Scientist: The surface this binder covers includes an exposed strand edge and a hydrophobic patch bordered by lysines. It belongs to a TfoX/Sxy family protein from Gammaproteobacteria, and the binder is a 68-residue minibinder.

Target: MTKPVSDYILYLVELLGCVGAVKVKSMFGDYGVYAQGVMFALIHQDILYLKVNADTIMDFTQKGLLPFSYQKQGKTYRIHYYQCPEEALEDEDMMRIWAVNAYKVALTAHSLKSMSSFDDSC

Starting binder: QAAEFELNGTDDEAEYRRLGEQWIDDLLLGAEGAMSPEELREFRQIYREEIEEGLREIRRRRRRRRAQ

Here is the predicted structure of the unmutated complex.
């Protein structure tokens, strides 16, 4: 029987709704959070991670926030999803700032993929 | 804004693989600027192994139903 979604996960997803309508897809024991068809947040073991890129990563590292990391056979793998700041977890207005920026990062990555294909057709 | 949940509970192997592969692609969109090609390949392999384990579980559930 599939485990029900915990109350804390429901709370996090409700906060993330400040960016607009969100869809949550579960896979591999994790939750991917989507807006407008693009994933901008990840929930792993009750920790919320927000998508970053080279332009935004300093906002997270300056606060000592850590990337999502996965260990296998003594190796650690890190991707560009960083822990959500605690002030955003406690305040919807702050969450809007951080979550909208993560969503913009996701949109930019999606648009660059599409524009690369479009530019080649000329 | 109301959230919609798509919890993965399919018993269709082809659909499970498709959903898992799409979820991994969505997770890693734009990652080539952050990860070396070798790191990206290794990370993708981790998730391929996760997909195969999920397929094995689907097959186990199917066998248990037939044994009843």
């Amino acid at each position: 029987m599939t485990k029900p979604v915990s109350d804390y996960i429901l709370y996090l997803v409700e906060l993330l709704g400040c960016v607009g309508a969100v869809k949550v897809k579960s896979m591999f024991g994790d939750y991917g959070v989507y807006a407008q068809g693009v994933m901008f947040a990840l929930i792993h073991q009750d920790i919320l991670y927000l998508k970053v890129n080279a332009d935004t990563i300093m906002d997270f590292t300056q606060k000592g926030l850590l990337p999502f990391s996965y260990q296998k056979q003594g190796k650690t793998y890190r991707i560009h999803y960083y822990q959500c700041p605690e002030e955003a977890l406690e305040d919807e207005d702050m969450m809007r700032i951080w979550a909208v920026n993560a969503y913009k990062v996701a949109l930019t990555a999606h648009s660059l993929k599409s524009m690369s294909s479009f530019d080649d057709s000329c | 804004q109301a959230a919609e949940f798509e919890l993965n509970g399919t018993d269709d192997e082809a659909e499970y693989r498709r959903l898992g592969e799409q979820w991994i692609d969505d997770l890693l969109l734009g990652a080539e600027g952050a990860m070396s090609p070798e790191e990206l390949r290794e990370f993708r392999q981790i998730y391929r192994e996760e997909i195969e384990e999920g397929l094995r579980e689907i097959r186990r559930r199917r066998r248990r139903r037939r044994a009843q």

Colleague: The binder lays a short strand along that edge and sets two helices against the patch. Every structure and binding outcome here is a computer prediction, with no measurement behind it.

Scientist: What does N to E at binder position 8 do to binding?

Colleague: Nothing notable; predicted binding holds steady. Glutamate keeps this loop's backbone hydrogen bond to target S26 and its contact with M27. It adds a hydrogen bond to the backbone of target F28, but the starting sequence remains the best design so far.

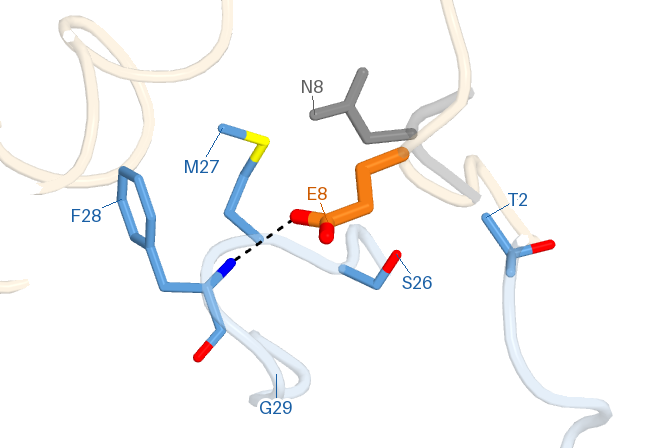
N to E at position 8 near target S26, M27 and F28, with the old side chain gray, the new one orange and target residues blue. The close-ups each come from a single predicted structure, whose polar contacts are dashed; the description keeps to bonds found in a majority of the models.

Scientist: What affinity change is expected for E to N at position 6?

Colleague: None to speak of. This strand residue loses its salt bridge with target K23 and its contact with K25. Its backbone hydrogen bonds to target V24 and S26 survive, which suggests that the pairing matters more than the side chain.

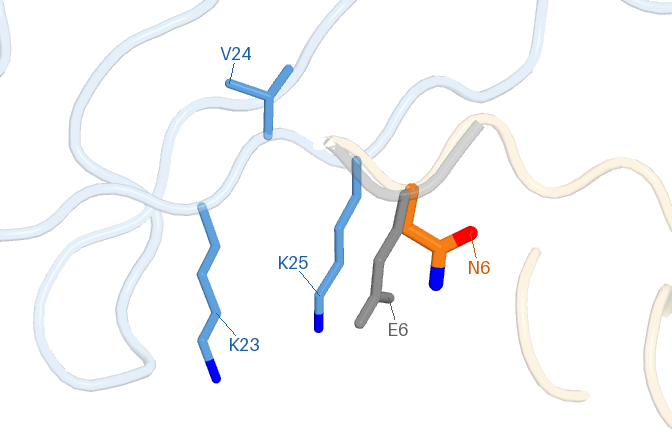
E to N at position 6, beside target K23, V24 and K25.

Scientist: Is binding enhanced by E to N at position 49?

Colleague: No, it's predicted to be essentially unaltered. The second helix gives up a salt bridge with target K72. Such pairs often contribute little, because water competes for both charges.

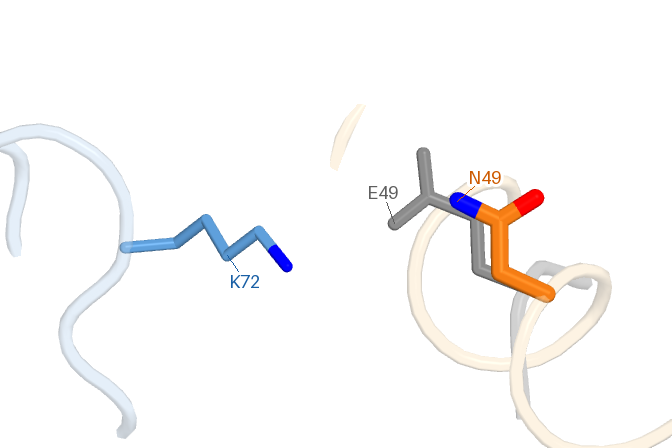
E to N at position 49, with target K72.

Scientist: Is the variant with Q to H at position 1 predicted to be the better binder?

Colleague: No, predicted comparable. Either residue rests against target G20 from the tip of the chain.

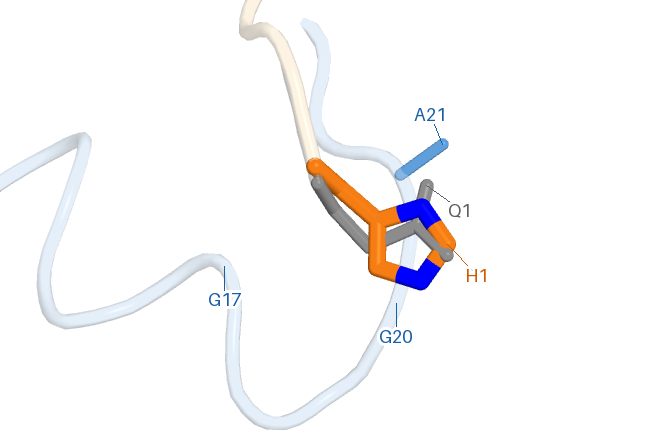
Q to H at position 1, near target G17, G20 and A21.

Scientist: Would I regret ordering I to S at position 24?

Colleague: Not really; modelled binding is unchanged. The small serine in the first helix loses isoleucine's contact with target F28. New contacts elsewhere, including a backbone hydrogen bond from binder L27 to target Y81, may compensate.

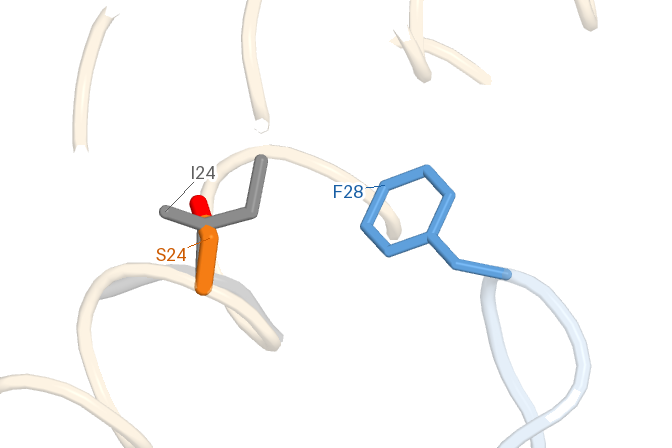
I to S at position 24, with target F28.

Scientist: Is binding gained or reduced with L to E at position 29?

Colleague: Neither, by prediction. Like leucine, glutamate in this loop lies against target A109, H110 and K113 and bonds to K51 through its backbone. It adds a hydrogen bond to H110 and a salt bridge with K113, which perhaps only repay the cost of stripping water from its charge.

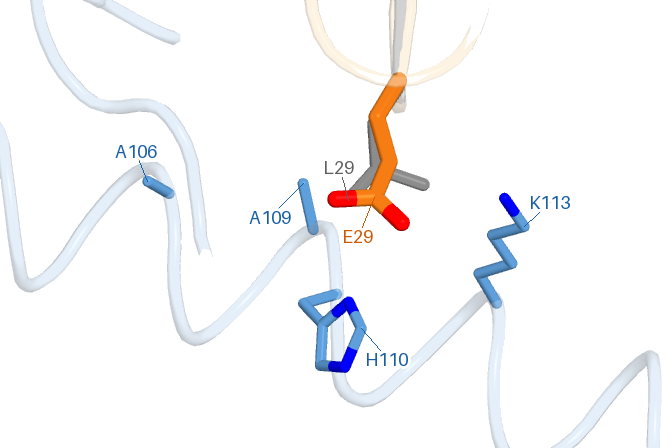
L to E at position 29, beside target A109, H110 and K113.

Scientist: What does E to D at position 42 do to binding?

Colleague: Computed binding holds steady. The shorter side chain still reaches target Y77 from the second helix, but loses both the hydrogen bond to it and the salt bridge with K75.

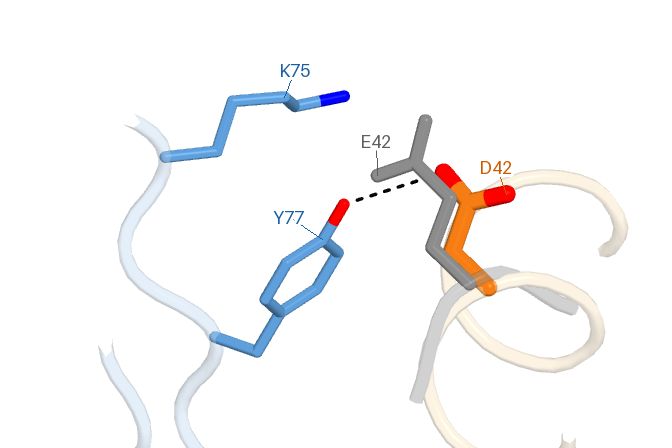
E to D at position 42, with target K75 and Y77.

Scientist: And the expected affinity change for E to Q at position 42?

Colleague: Next to none. Glutamine retains the contact and hydrogen bond with target Y77 while dropping the salt bridge, so the charge looks dispensable.

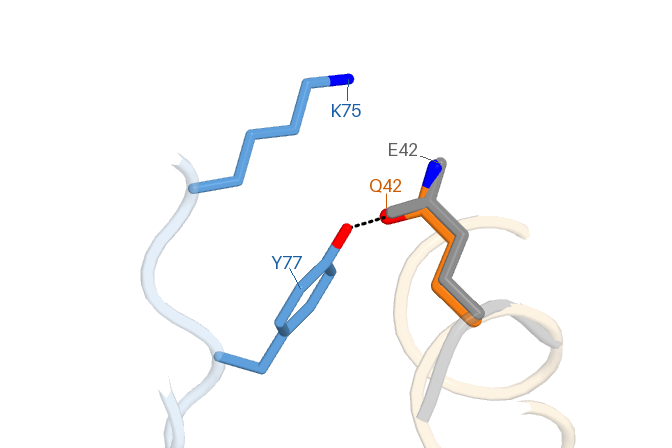
E to Q at position 42, with target K75 and Y77.

Scientist: Is binding enhanced by combining Q to D at position 1, N to G at 8, L to D at 28 and E to Q at 49?

Colleague: No, it's predicted to be diminished. Glycine lets go of target S26 and M27, the salt bridge with K72 disappears, and both aspartates only graze the target. Binder W23 also loses its hydrogen bond to the backbone of target K25. A more flexible loop at position 8 could be responsible, but no mutation is isolated here. The starting sequence stays.

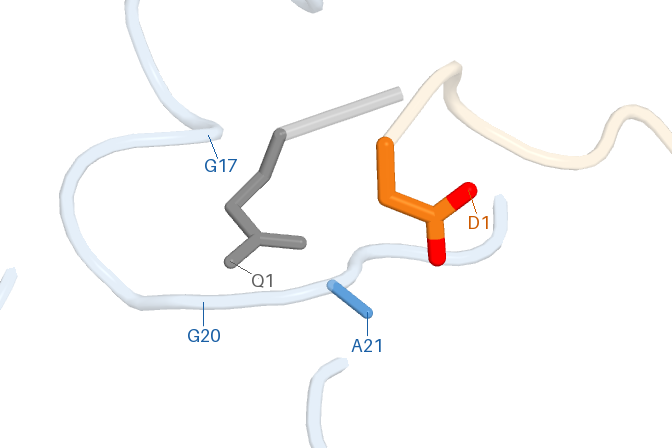
Q to D at position 1, near target G17, G20 and A21.

Scientist: Is a variant with Q to H at position 1, E to D at 6, L to E at 29 and E to D at 42 predicted to bind better?

Colleague: No, about equally. Binder H1 drifts off target G20, while binder D6 keeps the strand pairing and E4 takes over the salt bridge with target K23. Binder E29 hydrogen-bonds to target H110. Binder D42 keeps its bonds to target K75 and Y77 this time, with no evident benefit.

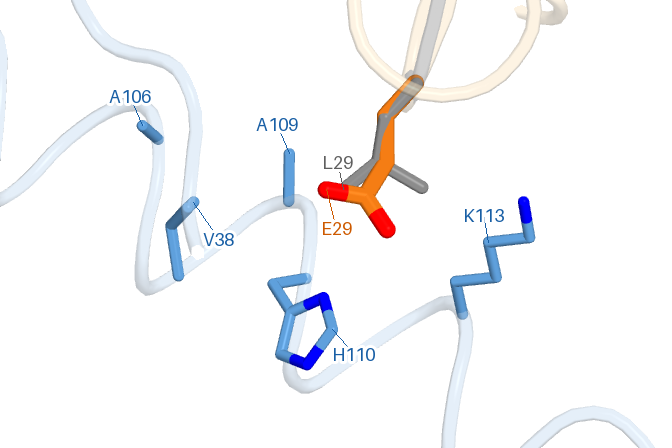
L to E at position 29 in the combined variant, near target A109, H110 and K113.

Scientist: Is E to D at position 4 something I'd regret ordering?

Colleague: Not really; expected binding is unchanged. Aspartate adds a contact with target K23 and preserves the backbone hydrogen bonds to V22 and V24, again pointing to the main chain as this strand's grip.

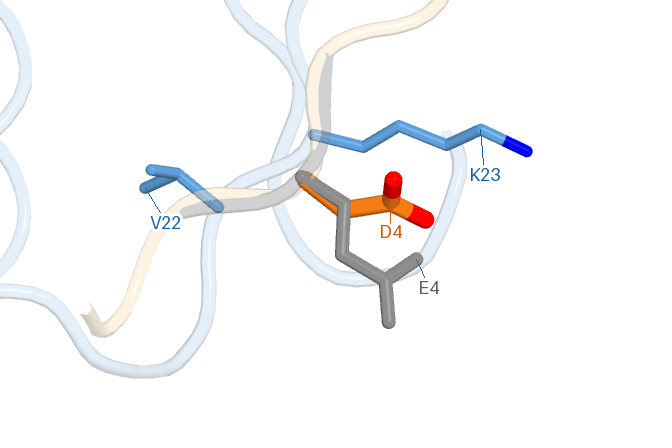
E to D at position 4, beside target V22 and K23.

Scientist: Is binding gained or reduced with E to Q at position 50?

Colleague: Neither, in the prediction. Both side chains lean on target F28 from the second helix, a contact that apparently needs no charge.

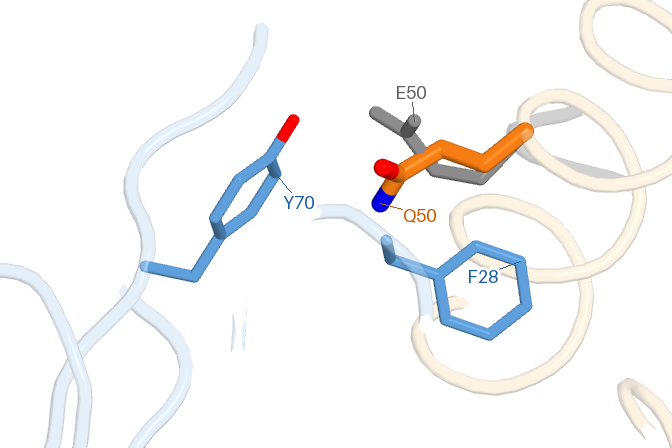
E to Q at position 50, near target F28 and Y70.

Scientist: What does Y to F at position 47 do to binding?

Colleague: Predicted binding stays level. The ring meets target F28 with or without its hydroxyl. The starting sequence is still the best design so far.

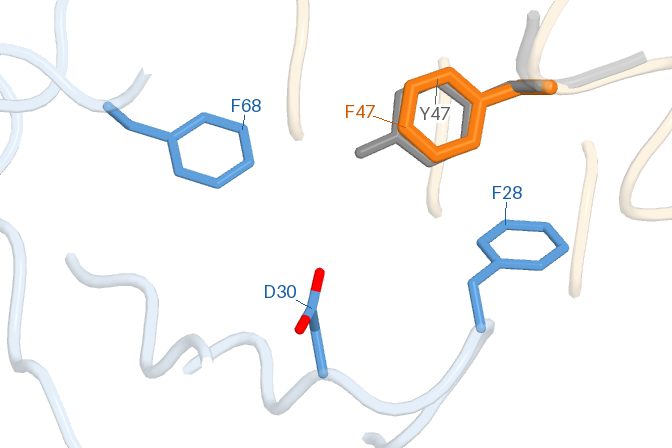
Y to F at position 47, near target F28, D30 and F68.

Scientist: What is the expected affinity change for A to M at position 34?

Colleague: An increase. Alanine, in the loop between the helices, touches only target H80, whereas the longer methionine also reaches N53. Backbone hydrogen bonds appear from binder L27 to target Y81 and from binder L29 to target H80, so methionine may help seat the whole loop. This becomes the best design so far, and M34 carries forward.

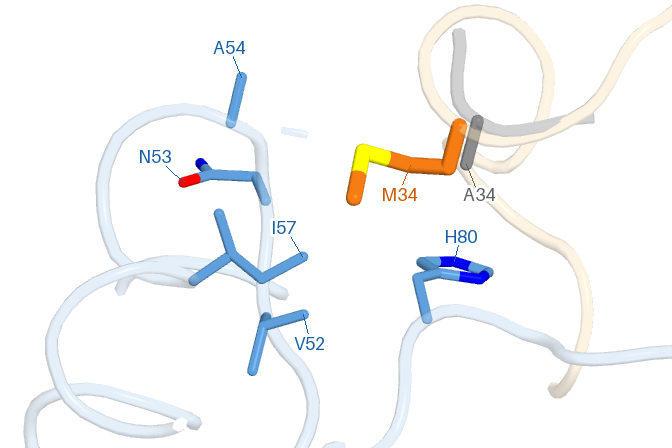
A to M at position 34, near target N53, I57 and H80.

Scientist: On that design, is binding enhanced by E to N at position 4, E to Y at 6, N to K at 8 and I to Y at 51?

Colleague: No, modelled binding is diminished. Positions 4, 6 and 8 lose their backbone hydrogen bonds to target V22, V24 and S26, while binder Y51 still meets target F28. The unpaired strand is the likely cause, though which mutation dislodges it is unclear. None is kept.

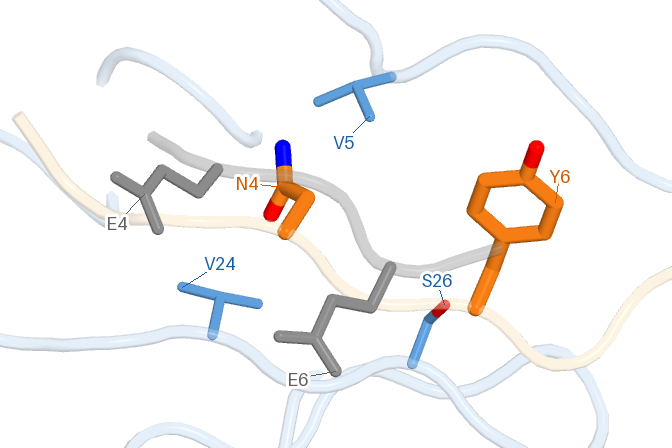
E to Y at position 6 and E to N at position 4 near target V5, V24 and S26, with the old binder laid onto the new pose.

Scientist: Is the variant with E to P at position 42 predicted to be the better binder?

Colleague: No, predicted comparable, so it isn't adopted. Proline stays against target Y77 without the hydrogen bond or the K75 salt bridge. It often disrupts helices, yet seems tolerated here.

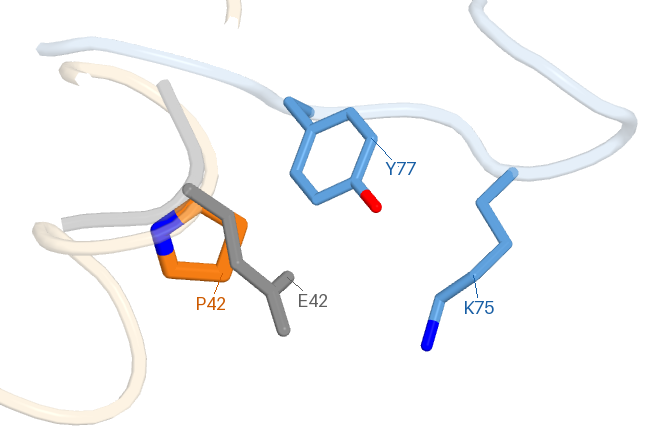
E to P at position 42, with target K75 and Y77.

Scientist: Would I regret ordering N to E at position 8, L to F at 27, E to D at 32 and F to V at 43 together?

Colleague: No, predicted binding improves. In the first helix, F27 keeps leucine's contacts with target M39, L42, I79 and Y81 and extends to F68. Binder V43 still touches target Y77 and I79, binder E8 holds the same contacts as asparagine, and position 32 has no lasting contact either way. Binder D26 gains a backbone hydrogen bond to target K51, and binder M34 reaches target I57. The ring may fill the hydrophobic patch better, but it can't be credited alone. All four mutations join the best design so far.

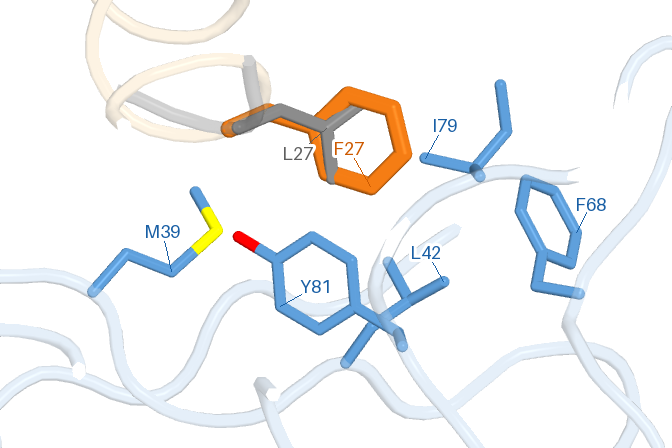
L to F at position 27, among target M39, L42, F68, I79 and Y81.

Scientist: Is binding gained or reduced with F to M at position 5, L to F at 29, I to V at 46 and I to D at 51?

Colleague: Sharply reduced, by prediction, so none is kept. Binder M5 trades target L10 for Y31, binder V46 no longer reaches target Y77, and binder F29 keeps leucine's contacts. Binder D51 puts a charge against the nonpolar ring of target F28, and backbone hydrogen bonds to target S26 and, from binder D26, to K51 vanish. Poorer hydrophobic packing and that charge are plausible causes, but their shares can't be separated.

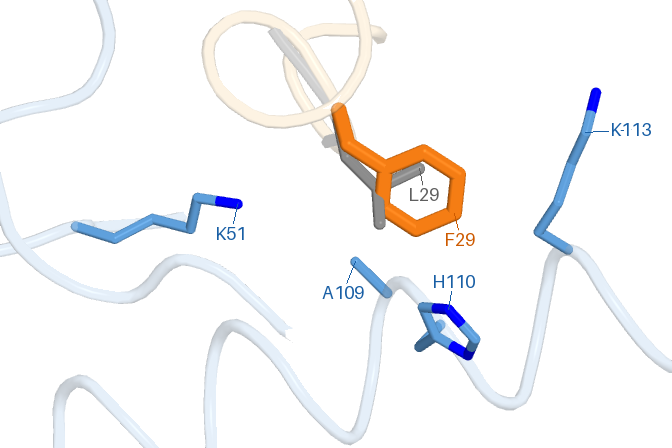
L to F at position 29, near target K51, A109, H110 and K113.

Scientist: Which design comes out best overall?

Colleague: The one carrying E8, F27, D32, M34 and V43. It is predicted to bind far better than the start, with a confidently modelled interface.

Final binder: QAAEFELEGTDDEAEYRRLGEQWIDDFLLGADGMMSPEELREVRQIYREEIEEGLREIRRRRRRRRAQ

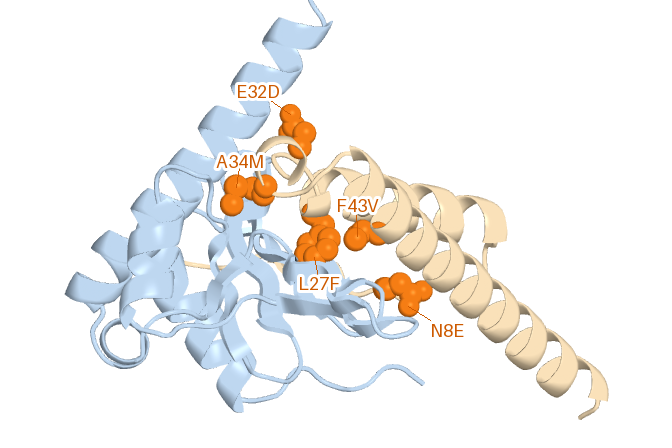
The final complex, with the target pale blue, the binder pale orange and side chains that differ from the start as orange spheres.

Scientist: So what does this target want from a binder?

Colleague: The predictions favor backbone pairing from binder positions 4 and 6 to target V22, V24 and S26, with binder F5 in the neighboring hydrophobic cluster. They favor large nonpolar side chains over target M39 and L42, supplied by binder F27 and W23, though W23 is never varied. Methionine at 34, reaching target N53 and H80, is the only mutation predicted to help on its own. The best design also keeps isoleucines at 46 and 51, against target Y77 and F28 respectively.

Individual salt bridges from positions 6, 29, 42 and 49 make little predicted difference. The warnings come only from combined mutations, but they argue against unpairing the strand, putting glycine at 8, trimming the hydrophobic residues at 5 and 46, or placing a charge at 51.